Reading a two-helix binder against proteasome assembly chaperone 3, one mutant at a time

Target, proteasome assembly chaperone 3 from Entelegynae (possibly one domain of it): MKDIEQRWDISSKTGKGVVGGRCTEIAVTEFRNKYFIIITDCGKIGSMVQVQMENSSGETICNSKVLFGIDKPEVLAVASSLAEICKFRKTVVFGLSLKLYSGQTVKELKDLLIEVIGAEQST
Starting binder, a 69-residue minibinder: SKSEKKKKAIEIVMKGLYEMKRELRRKLKELRKESGGSDSEEKEKKIEKAEEALEMIFDLIDELKKSKN

Every structure and every outcome here is computed; nothing was measured at the bench.

The target site is a greasy patch on strands, with charged residues around it. Target Phe36, Ile38, Met48, Leu67, Phe68 and Val93 supply most of the grease, and Phe31 adds more from a loop. Target Lys34, Lys65 and Asp9 offer charge. The binder lays two helices over this patch. In the starting model, helix 1 places Val13, Leu17 and Met20 against target Phe36, while helix 2 places Ala53, Met56 and Ile57 against target Met48, and Leu60 and Leu64 against target Phe31. Binder Glu52 forms a salt bridge with target Lys65. Each mutant below is built on the running best, which at first is the starting design.

Q: Binder residue 20 sits mid-helix 1, facing the patch. What does p.Met20Leu do?
A: The mutant ranks better and becomes the running best. Met20 touches target Phe36, Ile45 and Met48; Leu20 keeps the first two and swaps Met48 for Phe68. Both side chains are greasy, so the gain may come from a better fit of shape.

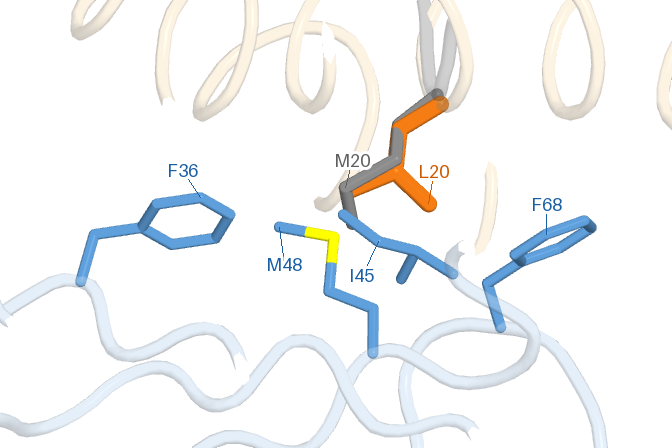
Close-up of p.Met20Leu, with the old side chain gray, the new one orange and target Phe36, Ile45, Met48 and Phe68 blue. Throughout, dashed lines are the polar contacts of just the one model drawn; the description keeps to bonds found in a majority of the models.

Q: Two mutations fall near the start of helix 2: p.Ala50Leu and p.Glu52Gln. How does the pair fare?
A: It ranks about the same, so the running best stays. Ala50 has only a marginal contact with target Leu67, whereas Leu50 packs against target Phe68. Gln52 trades the salt bridge with target Lys65 for a hydrogen bond. Perhaps the added grease offsets the lost charge, but the pair can't be separated.

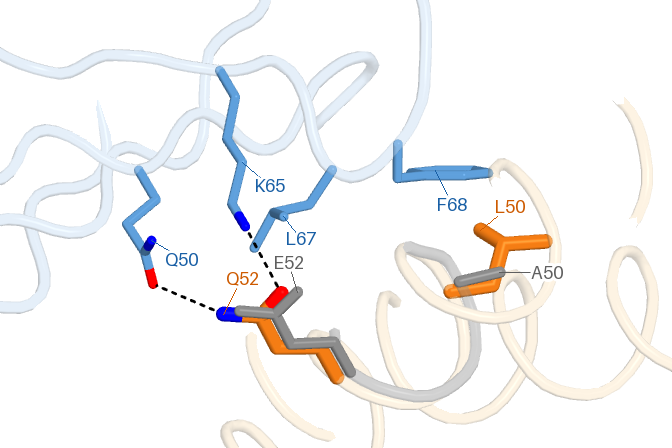
Close-up of p.Ala50Leu and p.Glu52Gln, with target Gln50, Lys65, Leu67 and Phe68.

Q: Further along helix 2, what happens with p.Met56Ile and p.Asp59Glu together?
A: The double mutant is a better predicted binder and is carried forward. Ile56 keeps target Lys34 and Met48 but gives up Leu67 and Val93. Asp59 has no steady partner, while Glu59 forms a salt bridge with target Lys34, possibly because its side chain is longer. Binder Glu52 also gains packing on target Leu67. Which mutation matters more is not shown.

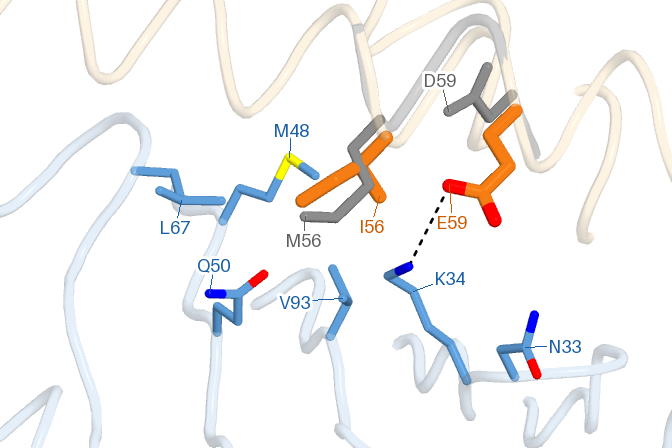
Close-up of p.Met56Ile and p.Asp59Glu, with target Asn33, Lys34, Met48, Gln50, Leu67 and Val93.

Q: Near the start of helix 1, what does p.Ala9Leu do?
A: It is predicted to impair binding, and the running best is kept. Ala9 rests on target Ser12; Leu9 reaches Thr14 as well, yet binder Leu20 loses target Phe68. Extra greasy bulk beside two polar residues probably earns little here.

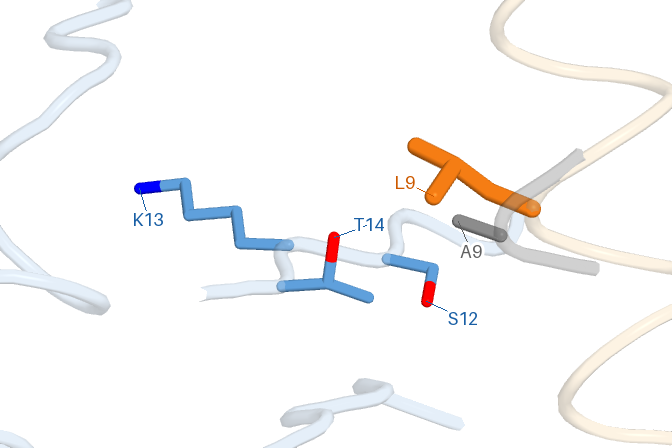
Close-up of p.Ala9Leu, with target Ser12, Lys13 and Thr14.

Q: Four mutations now span both helices: p.Ile10Leu, p.Leu24Phe, p.Glu52Arg and p.Leu60Phe. Does the combination help?
A: It ranks worse and is dropped. Several contacts actually grow: Leu10 packs on target Ser12, Phe24 adds Met48 to Phe68, and Phe60 adds Lys34 and Val93 to Phe31 and Phe36. But Arg52 loses both the salt bridge with target Lys65 and the packing on Leu67, and binder Leu20 and Lys49 each lose a contact. A likely contributor is Arg52, which faces Lys65 with the same positive charge, though no single mutation is isolated.

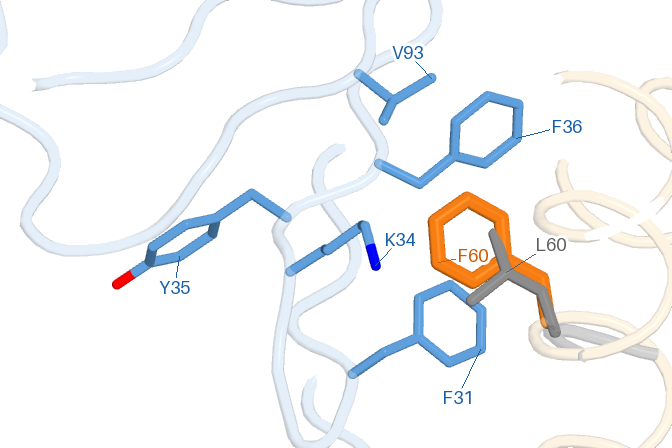
Close-up of p.Leu60Phe, with target Phe31, Lys34, Tyr35, Phe36 and Val93.

Q: What follows from p.Gly16His in helix 1, p.Ala50Leu and p.Lys66Glu in helix 2, and p.Asn69Ala at the tail?
A: This mutant ranks better and becomes the running best. Gly16 barely meets target Ile38 and Ile45, while His16 packs on both. Leu50 again packs on target Phe68. Not everything improves: Glu66 sits near target Glu5, a like charge, and residue 69 loses its backbone hydrogen bond to target Arg7. Binder Ile56 gains Val93 and Leu60 gains Lys34, while Leu20, Glu23 and Lys27 each lose a contact with a target phenylalanine. The new side chains at 16 and 50 may supply the gain, but the four arrive together.

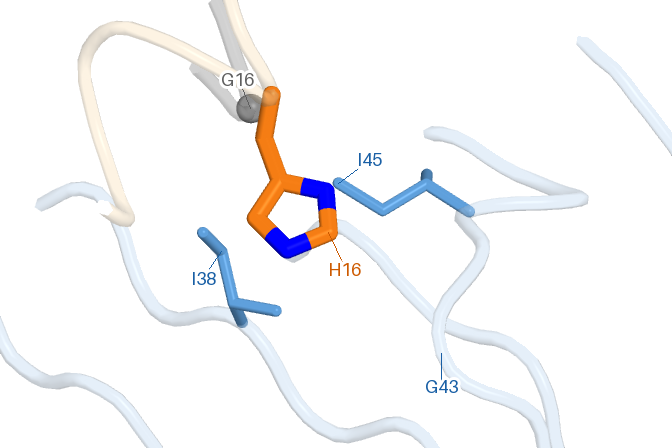
Close-up of p.Gly16His, with target Ile38, Gly43 and Ile45.

Q: Helix 2 takes four mutations: p.Ile56Ser, p.Glu63Lys, p.Leu64Phe and p.Lys65Leu. What is the result?
A: The group is predicted to be severely damaging, and the running best stays. Beforehand, Ile56 packs on target Val93, Glu63 on Phe31 and Arg32, and Leu64 on Ile10 and Phe31; residue 65 has no steady contact. Afterwards the model cannot place the binder reliably, so no new contacts can be read. Putting Lys63 near target Arg32 sets like charges together, which may contribute, but the blame can't be assigned.

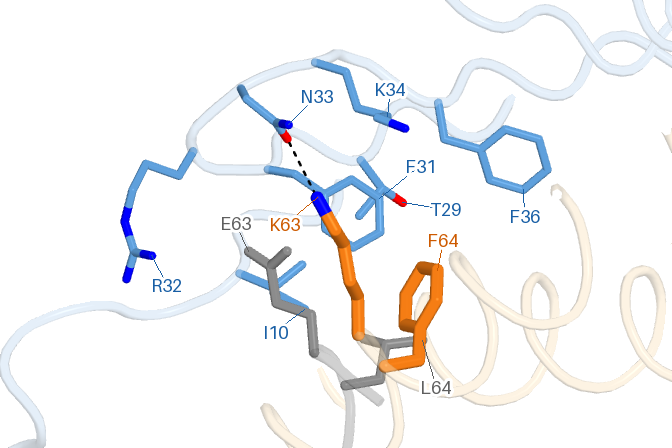
Close-up of p.Glu63Lys and p.Leu64Phe, with target Ile10, Thr29, Phe31, Arg32, Asn33, Lys34 and Phe36.

Q: How does the binder respond to p.Lys5Met in helix 1 with p.Ala53Gly in helix 2?
A: The pair is predicted to be tolerated, with no real change in rank, and is not carried forward. Residue 5 has no steady target contact either way. Gly53 has only faint contact with target Met48 and Leu67, where Ala53 packs on both. Binder Leu20 regains Phe36 while Leu60 loses Lys34. The site seems able to spare Ala53's small side chain.

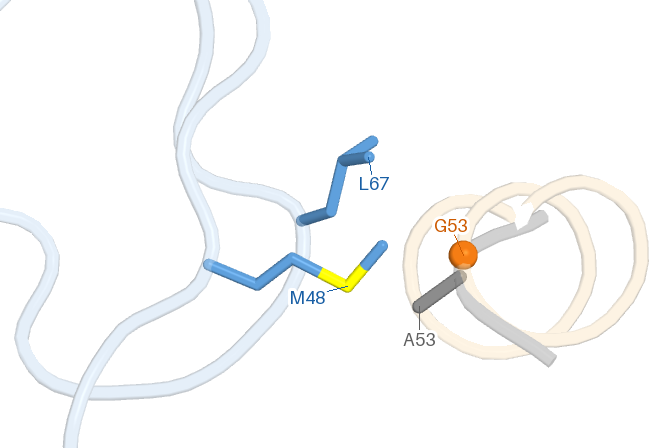
Close-up of p.Ala53Gly, with target Met48 and Leu67.

Q: In helix 1, p.Ile12Phe adds bulk and p.Leu17Ala removes it. Where does that leave the mutant?
A: It ranks level with the running best, which stays. Phe12 packs on target Glu25, Ala27 and Ile38, where Ile12 had only a slight contact with Thr14. Ala17 gives up Leu17's packing on target Phe36. Binder Leu20 gains Met48, and Glu63 loses Arg32. Gain and loss of greasy contact may roughly cancel.

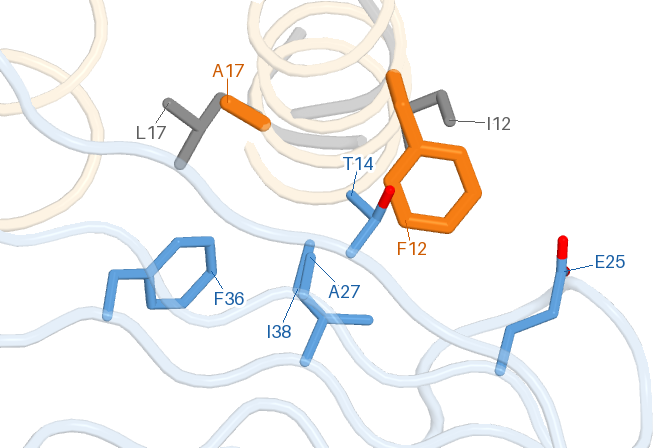
Close-up of p.Ile12Phe and p.Leu17Ala, with target Thr14, Glu25, Ala27, Phe36 and Ile38.

Q: What do p.Ala9Tyr and p.Leu17Val in helix 1 do alongside p.Leu50Phe and p.Glu66Ala in helix 2?
A: Together they make a poorer predicted binder, so the running best is unchanged. Tyr9 touches target Ser12 and Thr14, Val17 still packs on Phe36, and Phe50 still packs on Phe68. Ala66 removes the like charge near target Glu5. The only listed loss is binder Leu64's packing on target Ile10, so the contacts don't fully explain the drop.

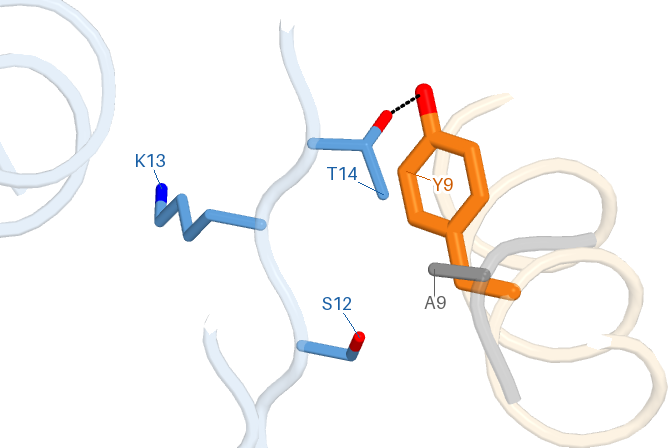
Close-up of p.Ala9Tyr, with target Ser12, Lys13 and Thr14.

Q: Helix 2 now receives p.Lys49Arg, p.Glu52Ala, p.Ala53Asp and p.Ile56Val. What is predicted?
A: The mutant ranks far worse and is set aside. In the running best, Lys49, Glu52 and Ala53 all pack on target Leu67, Ala53 also meets Met48, Glu52 pairs with Lys65, and Ile56 packs on Val93. The new model gives no dependable placement, hence no contacts to compare. A charged Asp53 against greasy Met48 and Leu67 is a plausible problem, though not an isolated one.

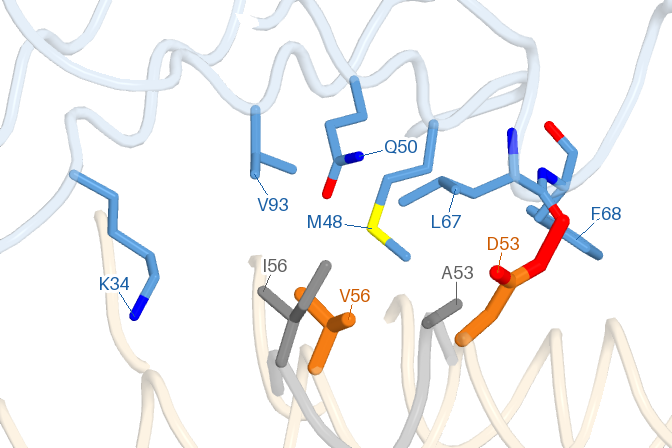
Close-up of p.Ala53Asp and p.Ile56Val, with target Lys34, Met48, Gln50, Leu67, Phe68 and Val93.

Q: Position 16 in helix 1 is revisited with p.His16Tyr. Does the larger ring matter?
A: Its rank is essentially unchanged, so His16 stays. Tyr16 keeps the packing on target Ile38 and Ile45 and adds a hydrogen bond to Glu25. Both aromatic side chains appear to suit this spot.

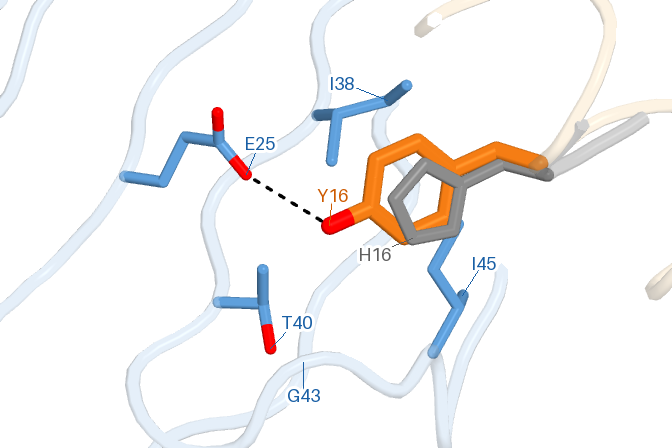
Close-up of p.His16Tyr, with target Glu25, Ile38, Thr40, Gly43 and Ile45.

Q: What do p.Lys2Arg, at the start of helix 1, and p.Glu66Thr, near the end of helix 2, change?
A: Very little: the mutant ranks about equal, and the running best remains. Lys2's slight contact with target Thr123 disappears, and Thr66 removes the like charge near target Glu5 without forming a steady contact. Both positions probably lie at the edge of what matters.

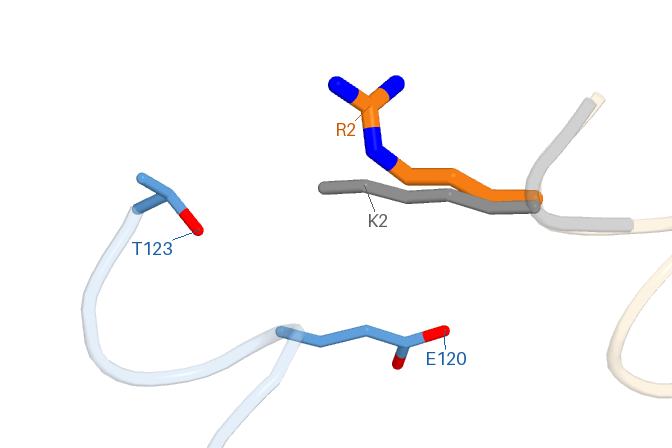
Close-up of p.Lys2Arg, with target Glu120 and Thr123.

Q: Position 53 in helix 2 returns, alone this time, as p.Ala53Tyr. What happens?
A: This single mutation is predicted to be highly damaging, and Ala53 is kept. Tyr53 still packs on target Leu67 but loses Met48. Its neighbors suffer too: Lys49 loses Leu67, and Glu52 loses both Leu67 and the salt bridge with Lys65. The side chain is probably too large for the space.

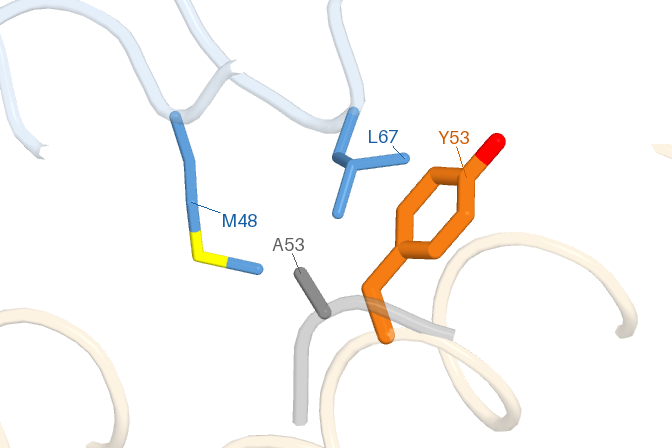
Close-up of p.Ala53Tyr, with target Met48 and Leu67.

Q: Toward the end of helix 2, can p.Leu60Met stand in?
A: It ranks about the same, and the running best holds. Met60 keeps all three contacts, with target Phe31, Lys34 and Phe36, though binder Ile56 loses Val93. One flexible greasy side chain seems to replace another adequately.

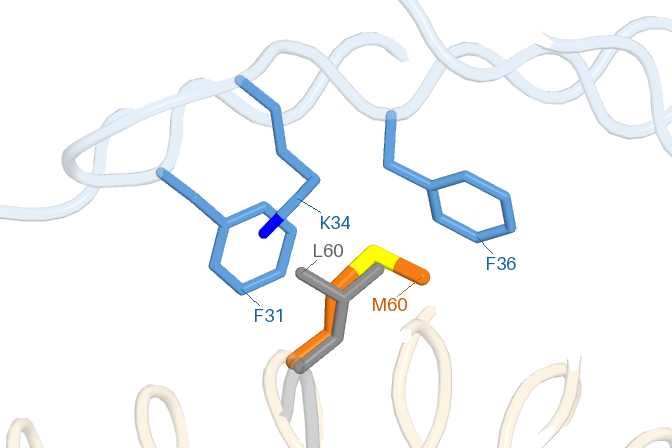
Close-up of p.Leu60Met, with target Phe31, Lys34 and Phe36.

Q: And one turn on, what does p.Glu63Met do?
A: It is predicted to be neutral, so Glu63 stays. Met63 keeps target Phe31 but loses the packing on Arg32 and the hydrogen bond to that residue's backbone. Binder Glu59 gains a hydrogen bond to target Asn33, which may help to compensate.

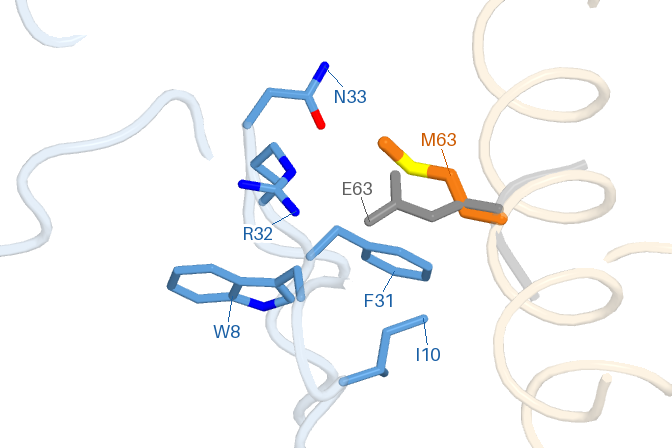
Close-up of p.Glu63Met, with target Trp8, Ile10, Phe31, Arg32 and Asn33.

The overall best is the mutant that joined His16, Leu50, Glu66 and Ala69 to the earlier Leu20, Ile56 and Glu59. It ranks far better than the starting design, and its interface is predicted with confidence, though whether it binds is unknown.
Final binder: SKSEKKKKAIEIVMKHLYELKRELRRKLKELRKESGGSDSEEKEKKIEKLEEALEIIFELIDELKESKA

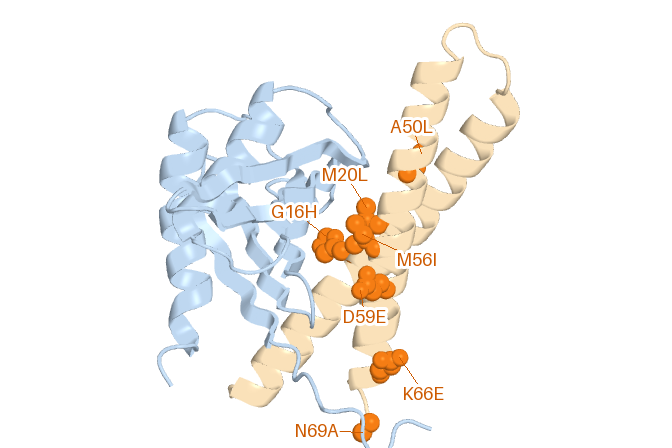
The whole final complex, with the target pale blue, the binder pale orange and the side chains that differ from the start shown as orange spheres.

What does this target want from a binder? The predictions favor greasy side chains on both helices. On helix 1, Val13, Leu17, Leu20 and Leu24 cover target Phe36, Ile45 and Phe68; Leu17 can shrink to Ala when Phe12 arrives with it. Position 16 accepts His or Tyr against Ile38 and Ile45. Position 9 is best kept small: Leu alone ranks worse, as does a group containing Tyr. On helix 2, Leu50 meets Phe68, Ile57 meets Met48, Leu64 meets Ile10 and Phe31, and Leu or Met serves at 60.

Position 53 needs a small side chain. Ala works and Gly is tolerated, but Tyr alone is predicted to be highly damaging. Position 56 looks best greasy, though its Ser and Val versions were tried only within groups that failed badly.

Charge helps where it is matched. Lys6 pairs with target Asp9, Glu59 with Lys34 and Glu52 with Lys65; Gln52 was tolerated alongside Leu50, while Arg52 and Ala52 appeared only in losing groups. Glu63 suits the Phe31 and Arg32 corner, but Met does about as well. The predictions advise against bulk at 53 and 9 and, more tentatively, against positive charge at 52 or 63 and negative charge at 53. Relieving the like charge between Glu66 and target Glu5 brought no predicted gain in either group that tried it.